Side-chain replacements in a nanobody against a Helicobacter protein

The target is a plasmid stabilization protein from Helicobacter.

Target sequence: MVVCYSSEFIEQLANIVSFIAQDNQTRADEFSSTLKQKIETIAQMPYRFRQNPILQDKNIRDLIYKGYVVVFAISQDTITILGIFKHNIWKPESLDNKT

Starting nanobody, numbered sequentially rather than by an antibody scheme: QVQLQESGGGLVQPGGSLRLSCAASGFSMGYSDMSWVRQAPGEGREWVSDISFSISRTYYADSVKGRFTIARDNVKNTLYLLMDSLKSDDTAVYYCARLLIKPGGRREYDYWGQGTQVTVSS

Backbone model:
């Protein structure tokens, strides 16, 4: 199983790291490095992470780190990191348009 | 098993329009970044456009900006490329591909369609 990133996650992480770096570059580097290490461990047991409470999809899971939620999708051969959000605020547009 | 199948190519006059389709099976496009890449005769592959998994972000090569539009229908699991104002330089085989971004930011494509030919000629 391979871990990969969405373009949205990369932009979101860069914005968070830049915000931390304005105060302390060392803390920004530690945040990024530690988070990436935790993300790489997802592939070992990806279903042990909680199901995302917003989506109705058992293959969408959350990794919690320092008040951020990293949302990822499990497929047959790939773990895709979809985004990183504060306080579980991620809502895909398809959920808002259900009847 | 993952499959990508392009369609909609053909012969068109300069200034004409085409809509390419790429049907996916074996994975959900709703959680994938997707790309169009083209290859002209005797040339290497050239990136054309990306669409993010949430469809909130689209990106285009400078050579196609304002003329091409990438779109995706997650219900049909189908990617589109709407091509307007076609020029002879747009003649190529067009492939859809799933985009993976590896640790370190490296772009890779792990699944490709068979391609569909677009020919712009008078």
């Amino acid at each position: 199983m391979v871990v990969c990133y969405s373009s949205e996650f990369i932009e979101q992480l860069a914005n968070i790291v830049s915000f931390i770096a304005q105060d302390n570059q060392t803390r920004a580097d530690e945040f990024s490095s530690t988070l990436k290490q935790k993300i790489e461990t997802i592939a070992q047991m990806p279903y042990r992470f909680r199901q995302n409470p917003i989506l109705q999809d058992k293959n969408i899971r959350d990794l919690i780190y320092k008040g951020y939620v990293v949302v990822f999708a499990i497929s047959q051969d790939t773990i895709t990191i979809l985004g990183i959000f504060k306080h579980n605020i991620w809502k895909p547009e398809s959920l808002d348009n259900k009847t | 098993q993952v499959q990508l199948q392009e369609s909609g190519g053909g012969l068109v006059q300069p200034g004409g329009s085409l809509r390419l389709s790429c049907a996916a099976s074996g994975f959900s496009m709703g959680y994938s970044d997707m790309s169009w890449v083209r290859q002209a005769p005797g040339e290497g592959r050239e990136w054309v456009s990306d669409i993010s998994f949430s469809i909130s972000r689209t990106y285009y090569a400078d050579s196609v900006k304002g003329r091409f539009t990438i779109a995706r229908d997650n219900v049909k699991n189908t990617l589109y490329l709407l091509m307007d104002s076609l020029k002879s330089d747009d003649t190529a085989v067009y492939y859809c591909a799933r985009l993976l971004i590896k640790p370190g930011g490296r772009r890779e494509y792990d699944y490709w369609g068979q391609g569909t030919q677009v020919t712009v000629s008078s």

Every structure and binding outcome described here is a computational prediction, not a measurement.

Variant 1. Lys102Leu replaces a lysine in the binder's CDR3 loop that rests against the target's Val2. With this replacement, binding is predicted to strengthen greatly over the starting design. The leucine only grazes target Val2, Val3, Cys4 and Tyr5, while binder Tyr59 gains packing on target Ser7 and binder Arg57 loses its packing on target Glu11. This largely nonpolar strand may prefer an uncharged neighbor. The variant becomes the reference, the design on which further replacements are made and judged.

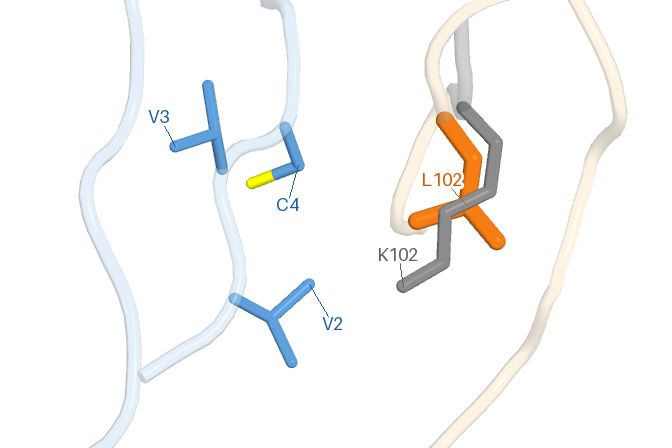
Lys102Leu, with the old side chain in gray, the new one in orange, and target Val2, Val3 and Cys4 in blue. Here and below, any dashes link polar atoms that lie close in one sampled model; the text follows the consensus of the predictions, so the two can differ.

Variant 2. Ile55Gly removes a CDR2 side chain that has no steady contact with the target. Against the reference, this variant is predicted to bind much more tightly. The glycine merely brushes target Glu8, so contacts do not explain the gain; perhaps its flexibility helps the loop settle. The reference now carries Lys102Leu/Ile55Gly.

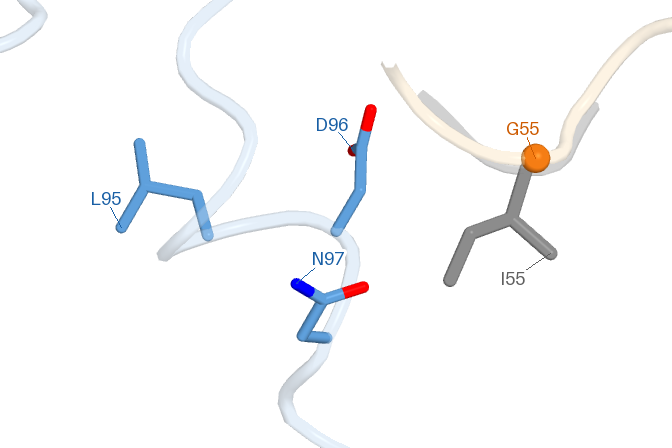
Ile55Gly, shown with target Leu95, Asp96 and Asn97.

Variant 3. Phe53Ile swaps out a CDR2 ring that lies against target Ser6, Glu8 and Leu82. The predicted effect on binding is strongly negative. Isoleucine keeps only the Ser6 contact. Binder Ser52 also loses a hydrogen bond to target Glu8, and binder Tyr59 its packing on target Ser7. A shorter, branched side chain probably cannot cover the same surface.

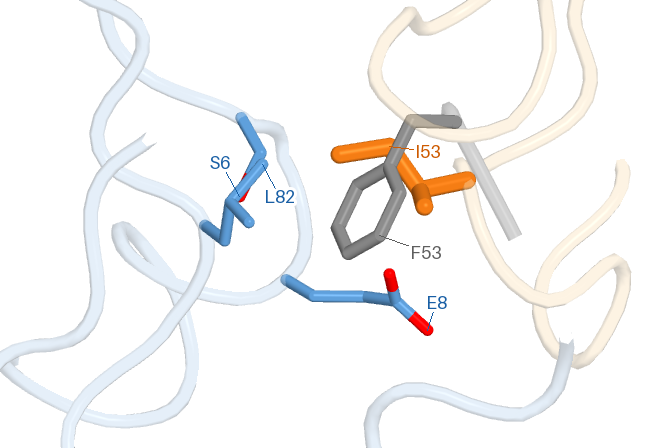
Phe53Ile, shown with target Ser6, Glu8 and Leu82.

Variant 4. Ile101Gly changes a CDR3 residue that packs against target Ser7 and Ile10 and shares a backbone-to-backbone hydrogen bond with target Tyr5. For binding, the prediction is highly unfavorable. The variant cannot be placed on the target with confidence. Glycine could still form the backbone bond, which suggests that the isoleucine side chain holds this stretch in position.

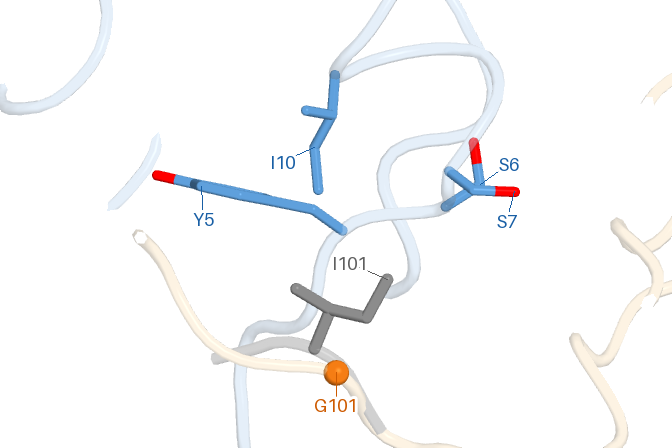
Ile101Gly laid onto the reference pose, with target Tyr5, Ser6, Ser7 and Ile10.

Variant 5. Leu102Tyr puts a ring where the binder's leucine skims the target strand from Val2 to Tyr5. In this binder, the replacement is predicted to be neutral for binding. Tyrosine packs against target Val2 and Cys4 without a clear benefit, so losing lysine's charge may matter more here than adding contact. Leucine stays.

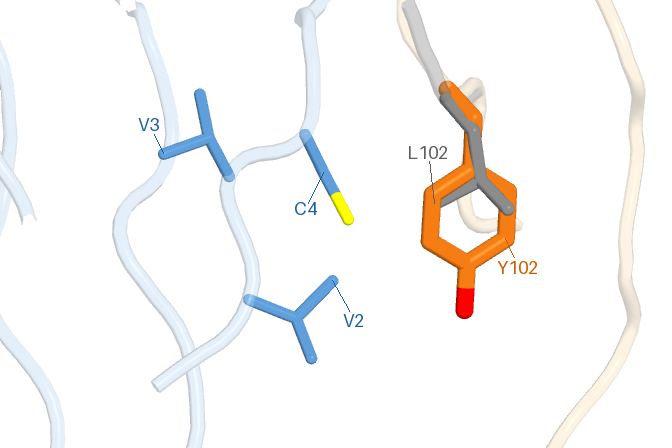
Leu102Tyr, shown with target Val2, Val3 and Cys4.

Variant 6. Tyr59Ser shrinks a CDR2 residue that leans on target Ser7 and hydrogen-bonds to target Glu11. When it is applied, binding is expected to remain about the same. Serine makes no steady contact, which suggests that the tyrosine's interactions are dispensable. The reference keeps Tyr59.

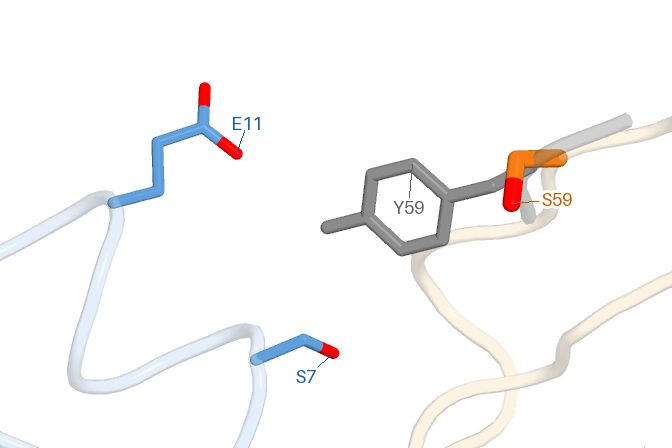
Tyr59Ser, shown with target Ser7 and Glu11.

Variant 7. Arg57Lys exchanges a CDR2 arginine that, in the current reference, both packs against target Glu11 and forms a salt bridge with it. Variant and reference are predicted to bind about equally. Lysine preserves both interactions, as might be expected of another long, positive side chain, and is not carried forward.

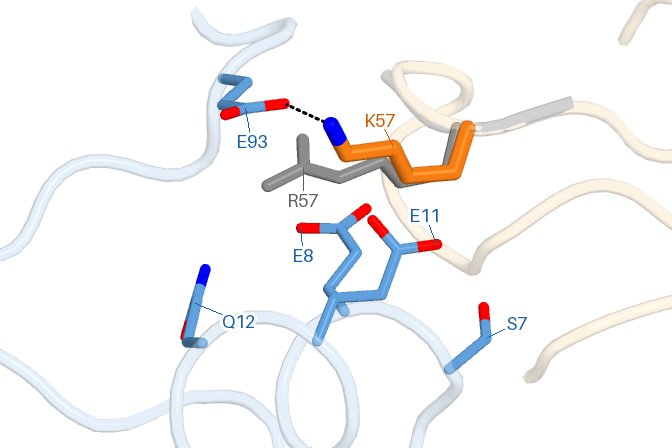
Arg57Lys, shown with target Ser7, Glu8, Glu11, Gln12 and Glu93.

Variant 8. Arg57Leu removes the charge that pairs this same binder position with target Glu11. The computed effect on binding is neutral. Leucine lies against target Glu8 and Glu11, while the salt bridge disappears, along with binder Tyr59's packing on target Ser7. The bridge may contribute little, or the new packing may offset its loss. Arginine remains.

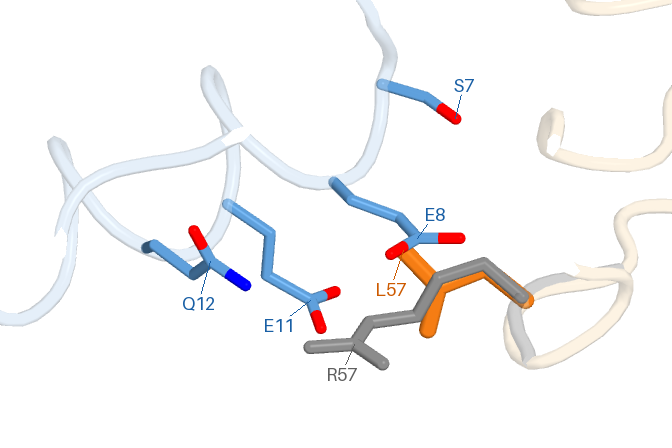
Arg57Leu, shown with target Ser7, Glu8, Glu11 and Gln12.

Variant 9. Leu100Tyr enlarges a CDR3 side chain that sits on target Cys4. The modelled result for binding is very unfavorable. Tyrosine still touches Cys4, so the contacts offer no explanation. One possibility is that a large, rigid ring fits this spot less comfortably than leucine.

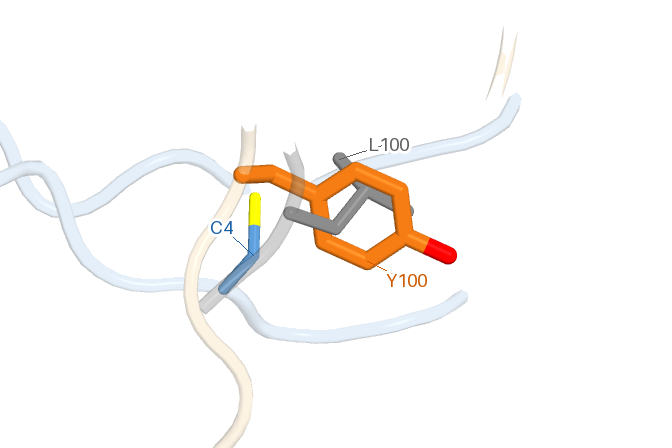
Leu100Tyr, shown with target Cys4.

Variant 10. Gly105Asn adds a side chain at a CDR3 position with no consistent target contact. Applied to the reference, it is predicted to neither help nor harm binding. Asparagine just reaches target Ile10, probably too lightly to matter, and glycine is retained.

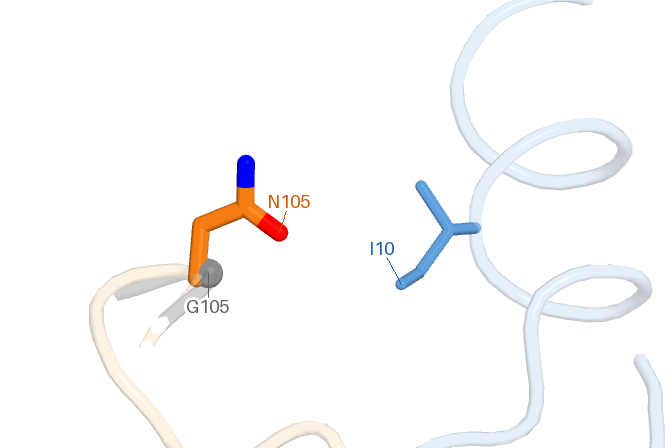
Gly105Asn, shown with target Ile10.

Variant 11. Phe53Val puts a small, branched residue in place of the binder ring spanning target Ser6, Glu8 and Leu82. With valine there, binding is expected to weaken. Packing on Ser6 and Leu82 survives, and binder Tyr31 gains a backbone hydrogen bond to target Thr80, but position 53 no longer packs against Glu8. Incomplete coverage of the patch is again a likely cause.

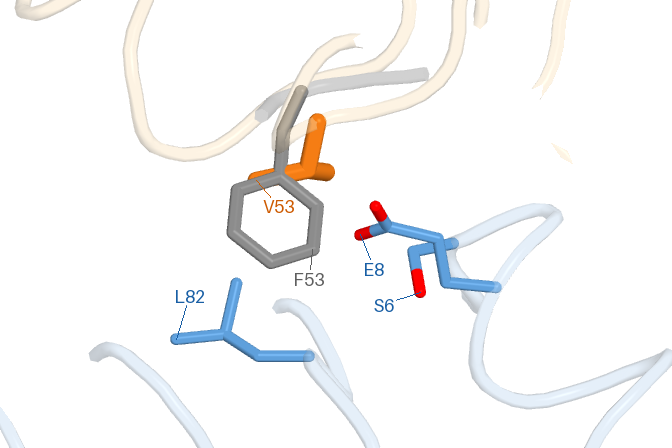
Phe53Val, shown with target Ser6, Glu8 and Leu82.

Variant 12. Ser56Gly deletes a CDR2 side chain that hydrogen-bonds to target Glu8. Compared with the reference, predicted binding is about the same. Glycine makes only glancing contact with Glu8, but the bonds from binder Ser52 and Ser54 are probably enough for that carboxylate. Ser56 stays.

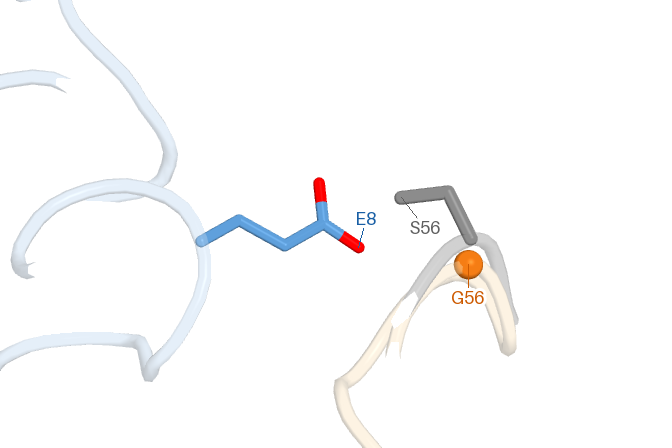
Ser56Gly, shown with target Glu8.

Variant 13. Phe53Tyr adds a hydroxyl to the binder ring that covers target Ser6, Glu8 and Leu82. The effect on binding is computed to be neutral. Tyrosine retains this packing and adds hydrogen bonds to Glu8 and the backbone of Leu82. The ring seems to be what counts, and the new bonds may only repay the cost of taking the hydroxyl out of water. The reference keeps phenylalanine.

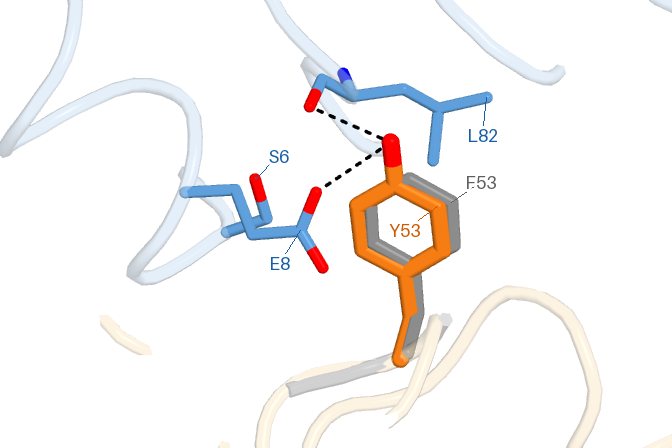
Phe53Tyr, shown with target Ser6, Glu8 and Leu82.

Variant 14. Ser52Arg brings a long, positive side chain to a CDR2 position that nestles against target Glu8 and hydrogen-bonds to it. The binding prediction is strongly unfavorable. Arginine packs against target Ser7 and Glu8 and forms a salt bridge with Glu11. However, Glu8 loses its hydrogen bonds from binder position 52, Ser56 and the Ser54 backbone, and binder Tyr59 comes off target Ser7. The bulk probably disrupts a network worth more than the new charge pair.

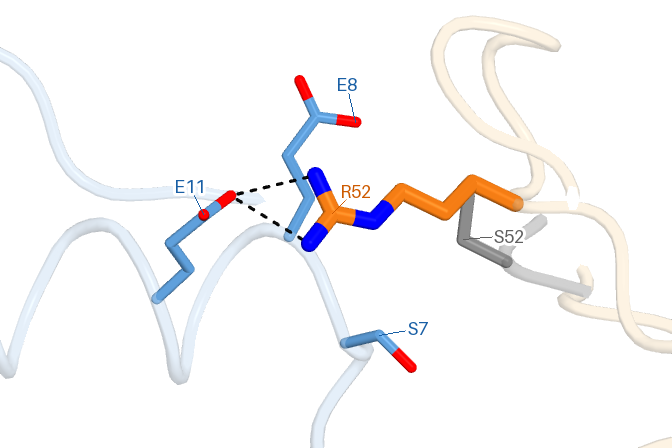
Ser52Arg, shown with target Ser7, Glu8 and Glu11.

Variant 15. Ser56Arg places arginine at another binder serine bonded to target Glu8. Here the replacement is predicted to be neutral for binding. Arginine hydrogen-bonds to the backbone of target Glu93 and rests on target Ser94, while binder Ser54 loses its backbone bond to Glu8. This position seems to have room for a long side chain, with gains and losses balancing. The reference is unchanged.

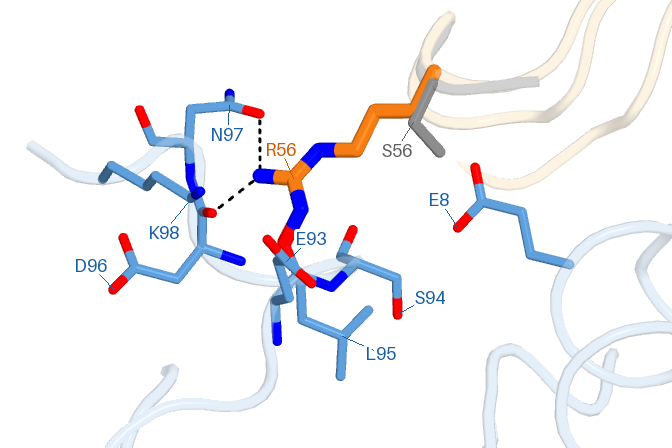
Ser56Arg, shown with target Glu8 and the stretch from Glu93 to Lys98.

Variant 16. Ser54His alters a CDR2 serine that hydrogen-bonds to target Glu8 through both backbone and side chain. Once it is made, predicted binding weakens. Histidine touches target Glu8 and Leu95 and bonds to the backbone of target Ser94, and binder Arg57 gains packing and a salt bridge with Glu8. Yet the original bonds vanish, and binder Ser52 and Phe53 lose their hold on Glu8. The larger residue likely unsettles the loop's fit around this glutamate.

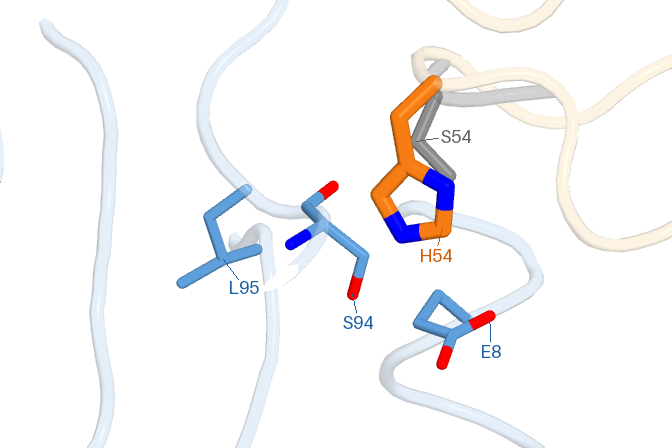
Ser54His, shown with target Glu8, Ser94 and Leu95.

Variant 17. Phe53Glu substitutes an acid for the binder ring lying on target Ser6, Glu8 and Leu82. The variant is predicted to bind more weakly than the reference. The new glutamate hydrogen-bonds to Ser6 but gives up Leu82 and sits against the negatively charged Glu8; binder Tyr59 also stops packing on target Ser7. Repulsion and the missing ring probably both contribute.

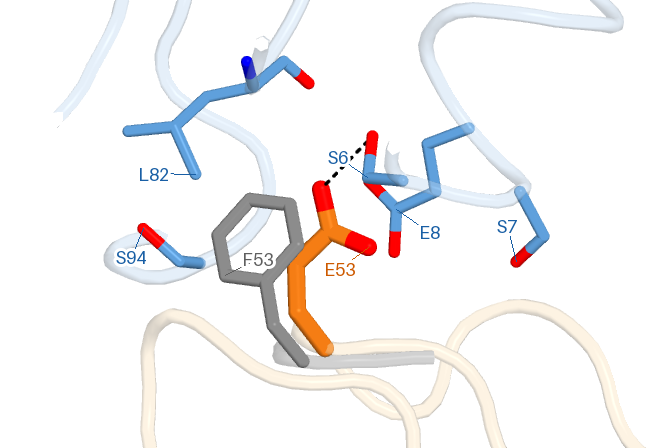
Phe53Glu, shown with target Ser6, Ser7, Glu8, Leu82 and Ser94.

Variant 18. Tyr31Asn replaces a CDR1 tyrosine that packs against target Ile60, Ala73 and Leu82 and hydrogen-bonds to target Asp57. The modelled effect on binding is sharply negative. No reliable binding arrangement emerges, so new contacts cannot be assigned. Small, polar asparagine is presumably unable to fill this hydrophobic patch.

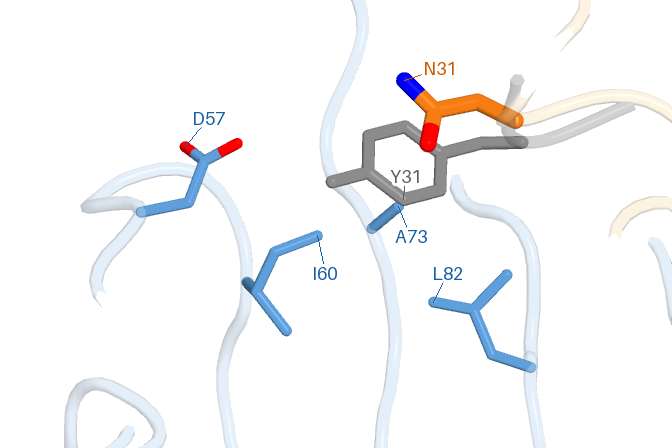
Tyr31Asn laid onto the reference pose, with target Asp57, Ile60, Ala73 and Leu82.

Variant 19. Asp33Leu changes a CDR1 aspartate that touches target Ser6 and hydrogen-bonds to both the backbone and side chain of target Ser7. In this binder, it is predicted to be highly detrimental to binding. The variant's placement on the target is uncertain. Leucine is similar in shape but its side chain cannot accept hydrogen bonds, which points to those bonds as the likely loss.

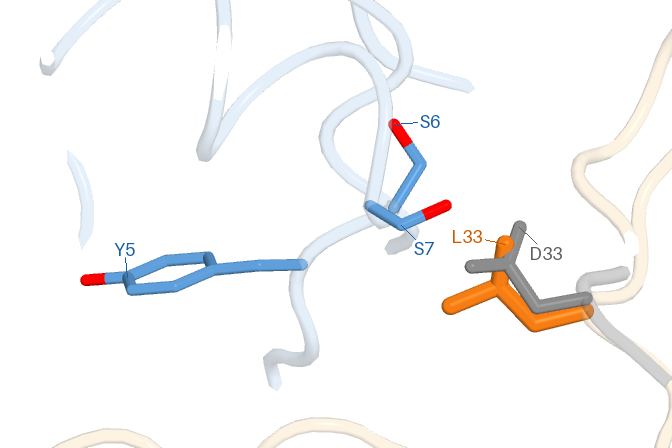
Asp33Leu laid onto the reference pose, with target Tyr5, Ser6 and Ser7.

The best design overall is variant 2, carrying Lys102Leu/Ile55Gly. It is predicted to bind far better than the starting nanobody, and its interface is modelled with confidence.

Final sequence: QVQLQESGGGLVQPGGSLRLSCAASGFSMGYSDMSWVRQAPGEGREWVSDISFSGSRTYYADSVKGRFTIARDNVKNTLYLLMDSLKSDDTAVYYCARLLILPGGRREYDYWGQGTQVTVSS

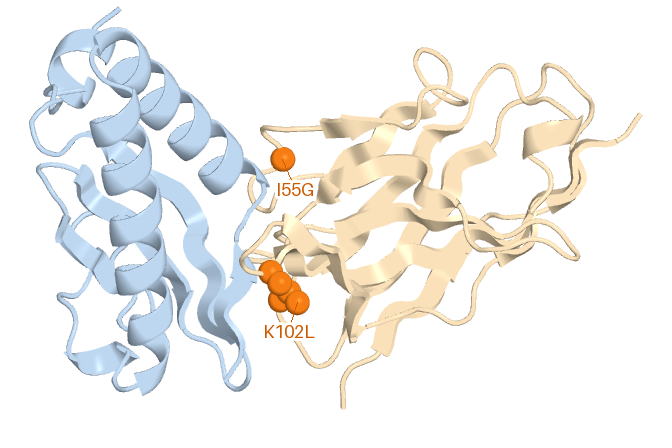
The whole final complex, with the target in pale blue, the binder in pale orange, and the Lys102Leu/Ile55Gly replacements as orange spheres.

The predictions favor a binder that holds the target from Cys4 to Glu11 and covers the hydrophobic patch around Leu82. In CDR1, that means tyrosine at position 31 for the patch and aspartate at 33 to hydrogen-bond with target Ser7. In CDR2, they favor an aromatic ring at 53, small hydrogen-bonding serines at 52 and 54 around target Glu8, and glycine over isoleucine at 55. In CDR3, they favor leucine at 100, isoleucine at 101 with its backbone paired to target Tyr5, and an uncharged leucine or tyrosine at 102.

Binder positions 56, 57, 59 and 105 tolerate the replacements tried, even where a hydrogen bond or salt bridge is lost. The choices to avoid, by these predictions, are bulk at 52 or 54, a branched or acidic residue at 53, tyrosine at 100, lysine at 102, and giving up the side chains of Tyr31, Asp33 or Ile101.